# Minibinder mutations against a Falsihalocynthiibacter protein

The target was the phage ABA sandwich domain-containing protein from Falsihalocynthiibacter.

Target sequence: MKDPELDILIKELETQTDLTVADFDGVAHGMAYLLPDAVDTDIRLAERIGTTDEAMRIADDAFPDWSINSQGPTNDKDGHWTCTLRENDPQGEAPMTTGRSPILAQAVLAATMRLAMTLK

Starting binder sequence: RRIPLAAWRAAYDEMQRQIEANRDIKRAVLTNERDPDGKSVRFRLILFYDAAPDPKAEPVFTMEIIVPLN

Folding the sequences together gives this model.
Amino acid sequence: MKDPELDILIKELETQTDLTVADFDGVAHGMAYLLPDAVDTDIRLAERIGTTDEAMRIADDAFPDWSINSQGPTNDKDGHWTCTLRENDPQGEAPMTTGRSPILAQAVLAATMRLAMTLK
Amino acid sequence: RRIPLAAWRAAYDEMQRQIEANRDIKRAVLTNERDPDGKSVRFRLILFYDAAPDPKAEPVFTMEIIVPLN
Repeated sequence: MKDPELDILIKELETQTDLTVADFDGVAHGMAYLLPDAVDTDIRLAERIGTTDEAMRIADDAFPDWSINSQGPTNDKDGHWTCTLRENDPQGEAPMTTGRSPILAQAVLAATMRLAMTLK
Repeated sequence: RRIPLAAWRAAYDEMQRQIEANRDIKRAVLTNERDPDGKSVRFRLILFYDAAPDPKAEPVFTMEIIVPLN
């Protein structure tokens, strides 16, 4: 899968609130391409990958030495969640990658895809 | 050494429970960090009455959930 296709997936994750299972099937394939050791494309991944707990598990499985910081508005406001992935480095110069979306799970997936593309 | 799926669900469910119990909470921060020995993970939940991110804001609630990884 080529970088322009992955960039389209990230943009959709960061902007759309109405992604369907078919859209998440595309996300699942992009994630499996980027992270074959953390993502197993079973028949039902498209139904689960858009959930917060599955998105968090994938990020942690793929990058166990990275912390996940998620921040956003509460009480069902229409604000944006920001997910920041930061390498655990006590010297404080660790690289970081962010994803920002109206939906927390999608912010996590976007940040995870960006980090995977950055690290190759 | 993977964080179990049940641990993620527990952390997220606790965040939602605290937010539902207190309508004045306007912003949440959820983090996870492995302890230095790698034998446990520490989830932190930090809640604020102020919606705007402000590095000087005092949290109104903090909680840690420590989950063994083995």

Every structure and effect on binding described here came from computational prediction, and none was measured.

## 1. p.Lys26Ser

Binder Lys26, at the start of the first strand, hydrogen-bonded to target Thr74 through its backbone. The predicted effect of serine was neutral, and the starting design remained the parent. Ser26 made the same bonds, suggesting that the lysine side chain contributed little.

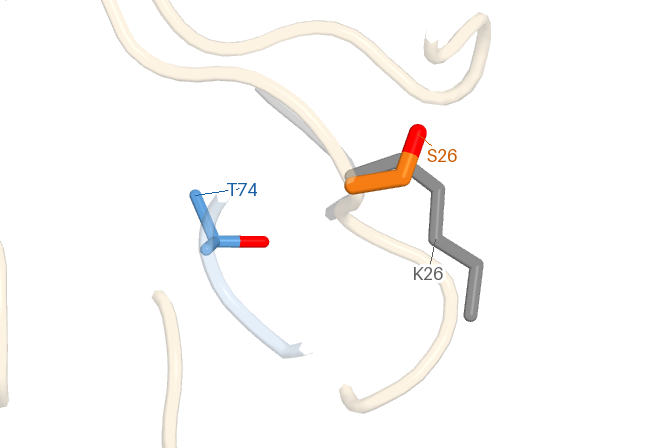
Binder mutation p.Lys26Ser, with the old side chain in gray, the new one in orange and target Thr74 in blue. Here and below, any dashes link polar atoms that lie close in one sampled model; the description keeps to bonds found in a majority of the models.

## 2. p.Asn22Gln and p.Ala28Tyr

Asn22, in a binder loop, grazed target Asn75, while strand residue Ala28 paired its backbone with target Gly72. This mutant was a far poorer predicted binder. It could not be placed reliably on the target, so no contacts could explain the loss or separate the two mutations.

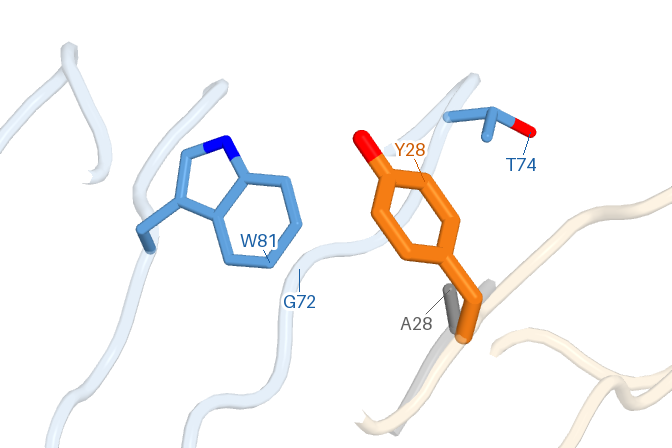
p.Ala28Tyr beside target Gly72, Thr74 and Trp81.

## 3. p.Ala28Thr

Threonine replaced binder Ala28, the backbone partner of target Gly72. The mutation was expected to reduce affinity. Thr28 kept the pairing and added a hydrogen bond to the Gly72 backbone, but binder Ile25 and Lys26 lost some contact with target Thr74. A branched side chain may have crowded this stretch of the interface.

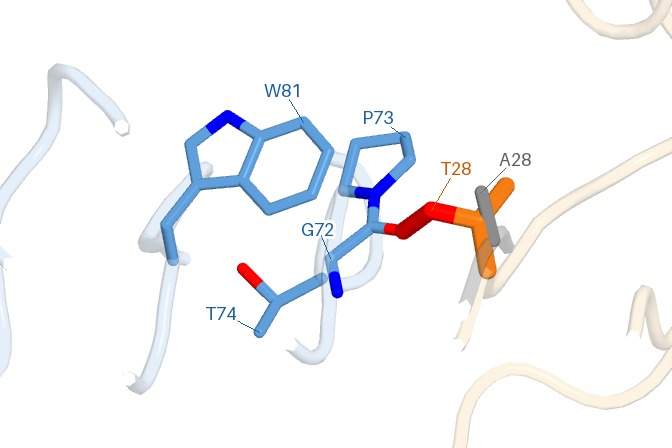
p.Ala28Thr with target Gly72, Pro73, Thr74 and Trp81.

## 4. p.Pro53Arg

Binder loop residue Pro53 made only glancing contact with target Gln71. Arginine left predicted affinity essentially unchanged and was not retained. It packed against Gln71, apparently to little benefit.

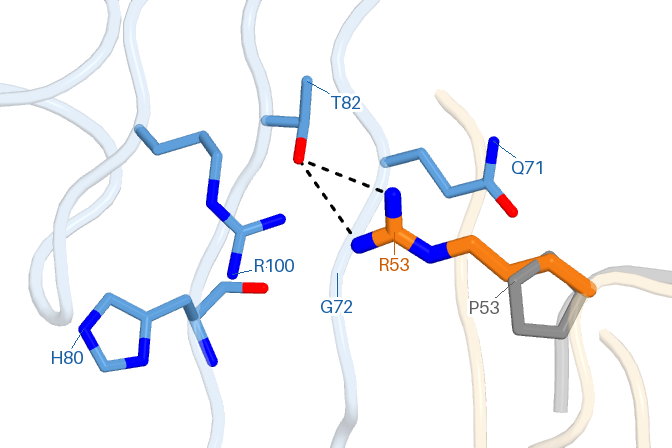
p.Pro53Arg near target Gln71, His80 and Arg100.

## 5. p.Ala28Tyr and p.Arg34Lys

Binder Ala28 paired with target Gly72. Farther along the strand, Arg34 formed a salt bridge with target Asp60, and both packed against target Pro64 and hydrogen-bonded to its backbone. The combined predicted effect was negative.

Lys34 preserved the polar bonds but not the packing. Tyr28 stayed paired and pressed against target Gly72, Thr74 and Trp81, while binder Arg23 and Ile25 lost contacts nearby. The ring may have displaced that loop, although neither mutation was tested alone.

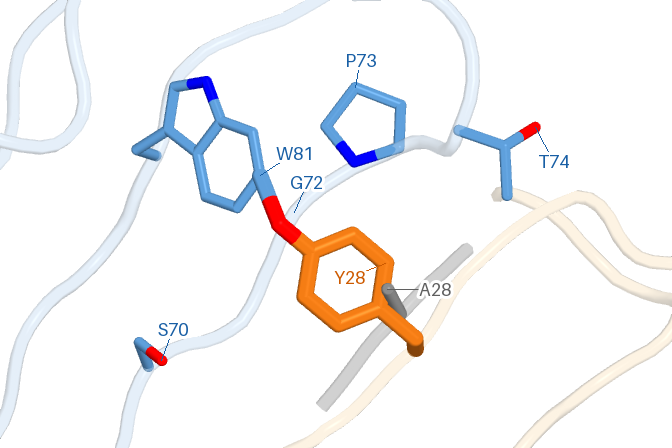
p.Ala28Tyr among target Ser70, Gly72, Thr74 and Trp81.

## 6. p.Asn32His

Binder strand residue Asn32 lay against target Ile68 and shared a backbone hydrogen bond with it. The mutant was a comparable predicted binder, so the parent stayed. His32 lost the bond but packed against target Ser67 as well as Ile68, possibly an even trade.

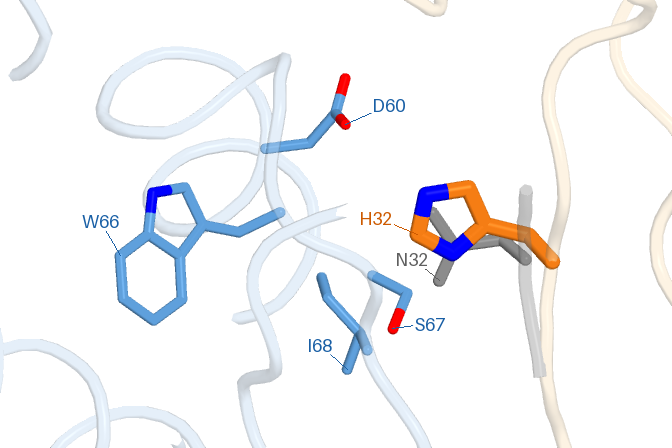
p.Asn32His beside target Ser67 and Ile68.

## 7. p.Lys26Gly

Glycine removed the side chain of binder Lys26, whose backbone bonded to target Thr74. The predicted effect was positive, and this mutant became the parent.

The Thr74 bonds persisted, and binder Arg23 lost its bond to target Asn75, so contacts did not explain the gain. Since serine had been neutral, glycine's wider range of backbone angles was a likelier cause than removal of the charge.

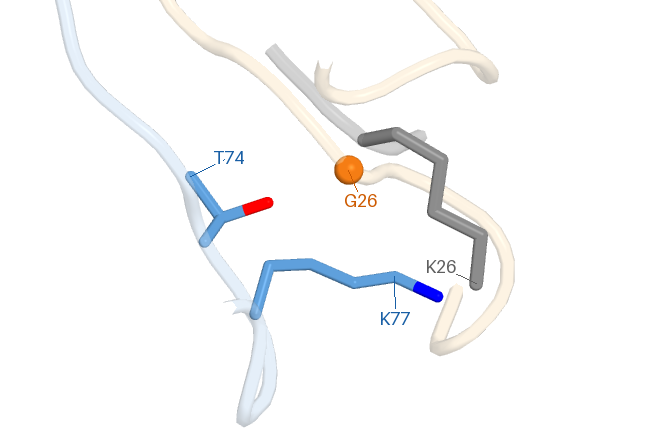
p.Lys26Gly with target Thr74 and Lys77.

## 8. p.Ala28His

Histidine was placed where binder Ala28 paired with target Gly72. It was expected to reduce affinity sharply. His28 stayed paired, added a hydrogen bond to Gly72 and packed against it and target Trp81. However, Trp8 in the binder's first helix lost its packing against target Asp53, Arg57 and Asp60. Making room for the ring probably shifted the binder at the helix's expense.

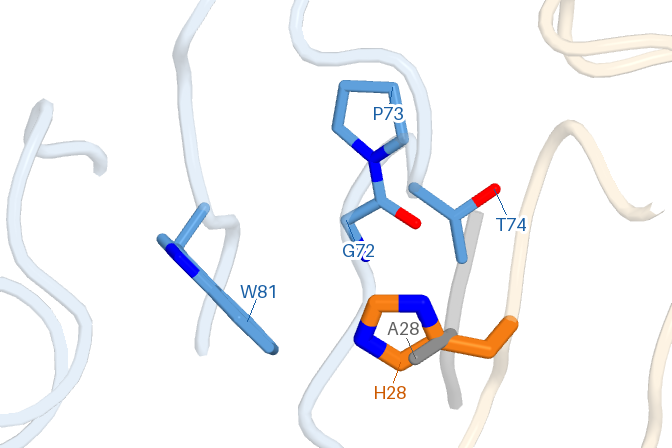
p.Ala28His near target Gly72 and Trp81.

## 9. p.Arg34Trp and p.Pro53Gln

Binder Arg34 engaged target Asp60 and Pro64, while binder Pro53 brushed target Gln71. The double mutant was a poorer predicted binder. Trp34 kept the Pro64 contacts and reached target Asn88, and Gln53 hydrogen-bonded to Gln71, but the Asp60 salt bridge disappeared. Exchanging a charge for a bulky ring may have outweighed the gains, though the two effects were not separated.

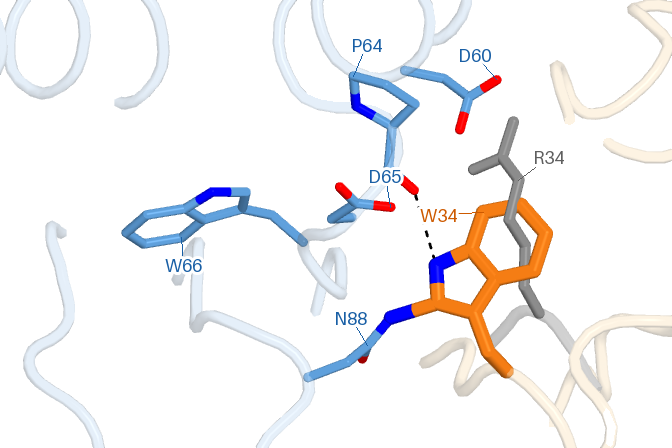
p.Arg34Trp with target Asp60, Pro64 and Asn88.

## 10. p.Arg34Phe

Binder Arg34, the partner of target Asp60 and Pro64, was next mutated alone. Phenylalanine had a negative predicted effect. Its ring rested against target Asp65 and Asn88, and the salt bridge and hydrogen bond were gone. Aromatic packing seemed a poor substitute in this polar patch.

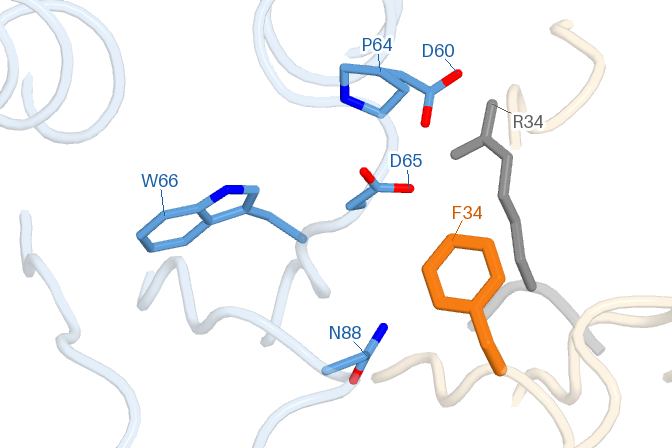
p.Arg34Phe among target Asp60, Pro64, Asp65 and Asn88.

## 11. p.Ile25Leu and p.Ala28Tyr

The backbones of binder Ile25 and Ala28 bonded to target Thr74 and Gly72, respectively. Together, the mutations were expected to reduce affinity greatly. Both bonds survived, and Tyr28 contacted target Gly72, Pro73, Thr74 and Trp81, but binder helix residues Trp8 and Met15 lost packing. This resembled the histidine mutant and again suggested crowding at position 28, without excluding a role for Leu25.

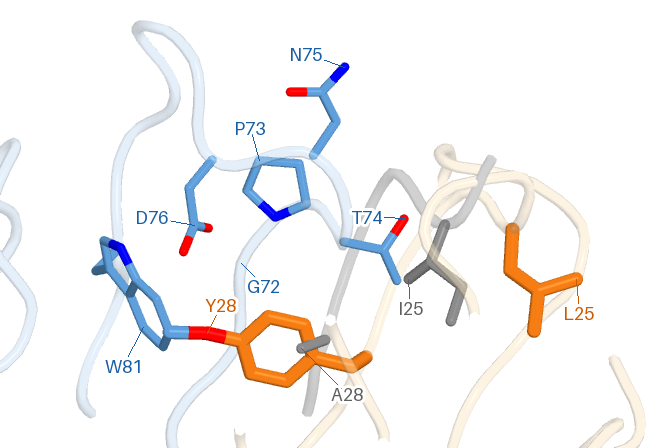
p.Ile25Leu and p.Ala28Tyr near target Gly72, Thr74, Asn75 and Trp81.

## 12. p.Leu30Lys

Binder Leu30, in the middle of the strand, paired its backbone with target Ser70. The predicted effect of lysine was strongly negative. The pairing held, yet binder Leu5, Trp8 and Tyr12 lost contacts with target Arg57, Asp53 and Thr52, respectively. Leucine may have supported the helix through hydrophobic packing that a charged side chain could not supply.

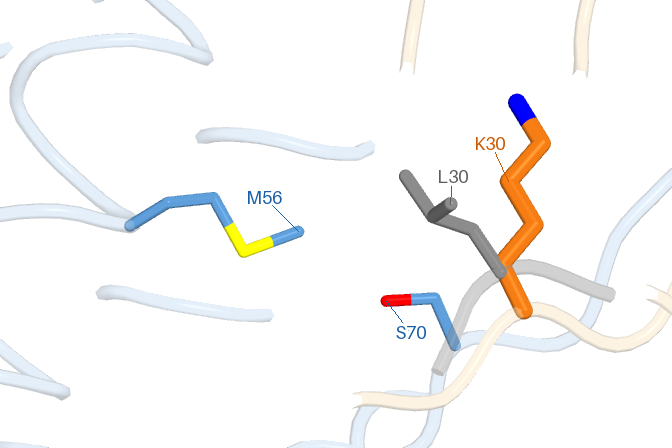
p.Leu30Lys with target Met56 and Ser70.

## 13. p.Arg27Leu and p.Ala51Leu

Binder strand residue Arg27 packed against and hydrogen-bonded to target Gln71, and its backbone bonded to target Thr74. Binder loop residue Ala51 had no consistent target contact. The pair of leucines gave a poorer predicted binder. Leu27 met target Gly72 and Leu51 met target Pro73, but the arginine's contacts were lost. Giving up Gln71 was a plausible cause, though Leu51 could also have contributed.

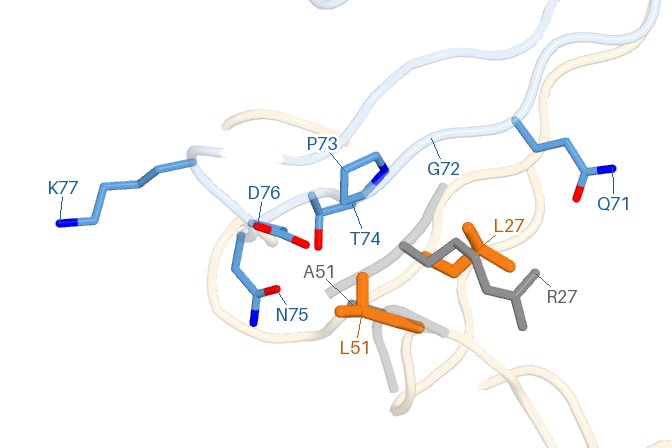
p.Arg27Leu and p.Ala51Leu beside target Gln71, Gly72, Pro73 and Thr74.

## 14. p.Arg27Trp

Tryptophan replaced binder Arg27, which contacted target Gln71 and Thr74. The mutation was expected to enhance affinity and joined Gly26 in the parent.

Trp27 lacked the Thr74 bond, but kept the hydrogen bond and packing with Gln71 and extended over target Gly72 and Pro73. The indole probably suited this site because it combined a hydrogen-bond donor with a broad face for covering glycine and proline.

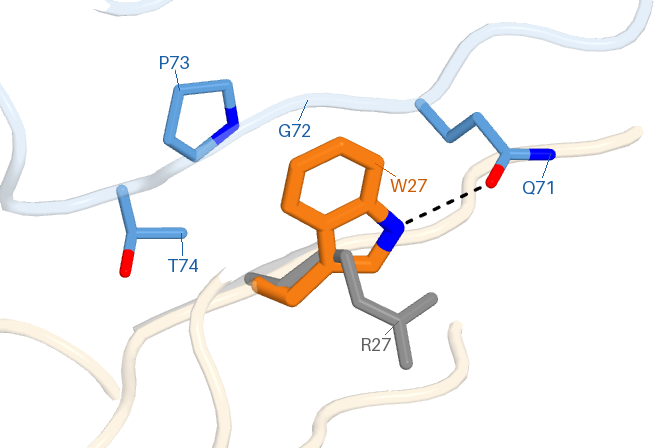
p.Arg27Trp with target Gln71, Gly72 and Pro73.

## 15. p.Val29Leu and p.Leu30Ser

On the binder strand, Val29 rested against target Gln71 and Leu30 paired with target Ser70. Mutating both had a negative predicted effect. These local contacts remained, while the binder helix rearranged its contacts, with Tyr12 leaving target Leu104. As with lysine, a polar residue at position 30 may have weakened support for the helix, but the effect of Leu29 was not isolated.

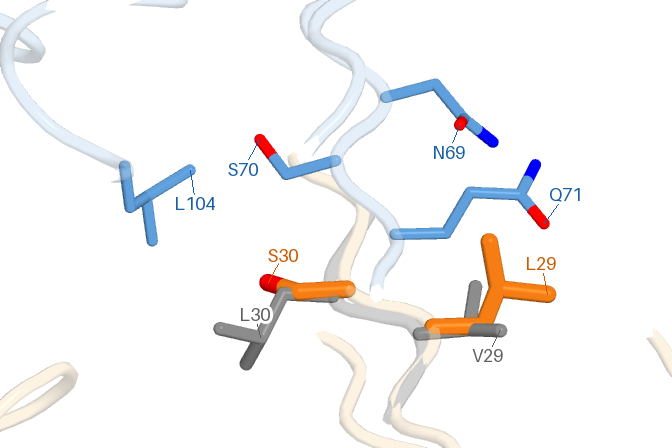
p.Val29Leu and p.Leu30Ser near target Asn69, Ser70, Gln71 and Leu104.

## 16. p.Arg34Leu

In this parent, binder Arg34 only hydrogen-bonded to the backbone of target Pro64. Leucine was expected to leave affinity about the same and was not kept. It merely skimmed target Asn88. It may have cost less than the aromatic residues because it was smaller, or because this parent had no salt bridge there to lose.

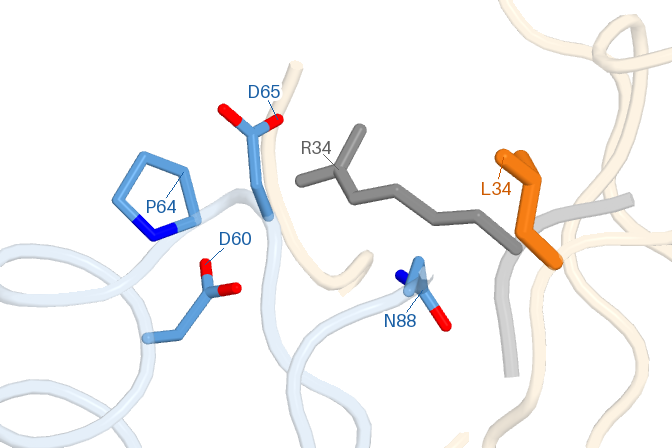
p.Arg34Leu with target Asp60, Pro64 and Asn88.

## 17. p.Tyr12Leu and p.Asn32Ser

Binder helix residue Tyr12 touched target Leu104, and binder Asn32 paired with and packed against target Ile68. The mutant was a better predicted binder, and both mutations were kept.

Leu12 settled against target Thr52 and Asp53, while Ser32 retained only the backbone bond. Binder Trp8 exchanged target Thr52 for Asp53, Arg57 and Ile68, although binder Met15 left target Trp81. The smaller side chains may have let the helix seat better, but neither could be credited alone.

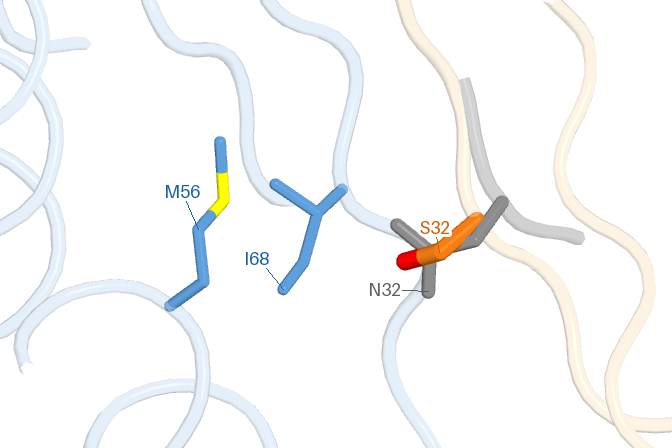
p.Asn32Ser beside target Met56 and Ile68.

## Final design and target preferences

The best design carried p.Tyr12Leu, p.Lys26Gly, p.Arg27Trp and p.Asn32Ser. It was a far better predicted binder than the starting design, with a confidently modelled interface.

Final binder sequence: RRIPLAAWRAALDEMQRQIEANRDIGWAVLTSERDPDGKSVRFRLILFYDAAPDPKAEPVFTMEIIVPLN

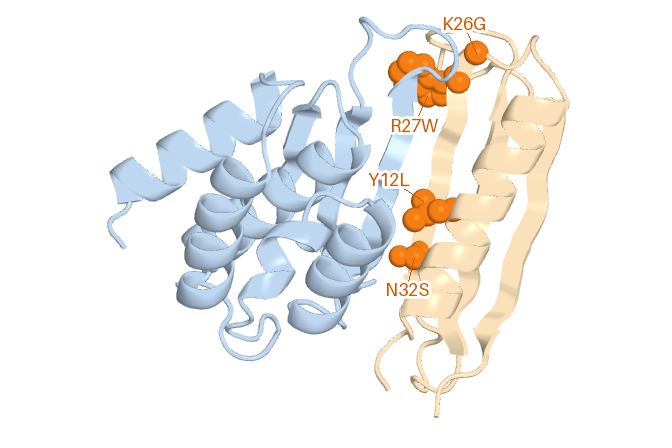
The final complex, with the target in pale blue, the binder in pale orange and the mutated side chains as orange spheres.

The predictions favored a binder strand whose positions 26, 28, 30 and 32 paired with the backbones of target Thr74, Gly72, Ser70 and Ile68. Alongside it, binder Leu5, Trp8 and Leu12 covered the target helix around Asp53, while binder Arg9 and Arg34 formed salt bridges with target Asp53 and Asp60.

The preferred binder residues were glycine at 26, a broad hydrogen-bonding ring at 27, small alanine at 28 and hydrophobic leucine at 30, with Leu12 and Ser32 favored as a pair. The predictions argued against larger residues at 28, polar residues at 30 (lysine especially) and aromatic residues at 34. They also cautioned against judging a mutation by its own contacts, since several poorer predicted binders gained contacts locally while losing them elsewhere.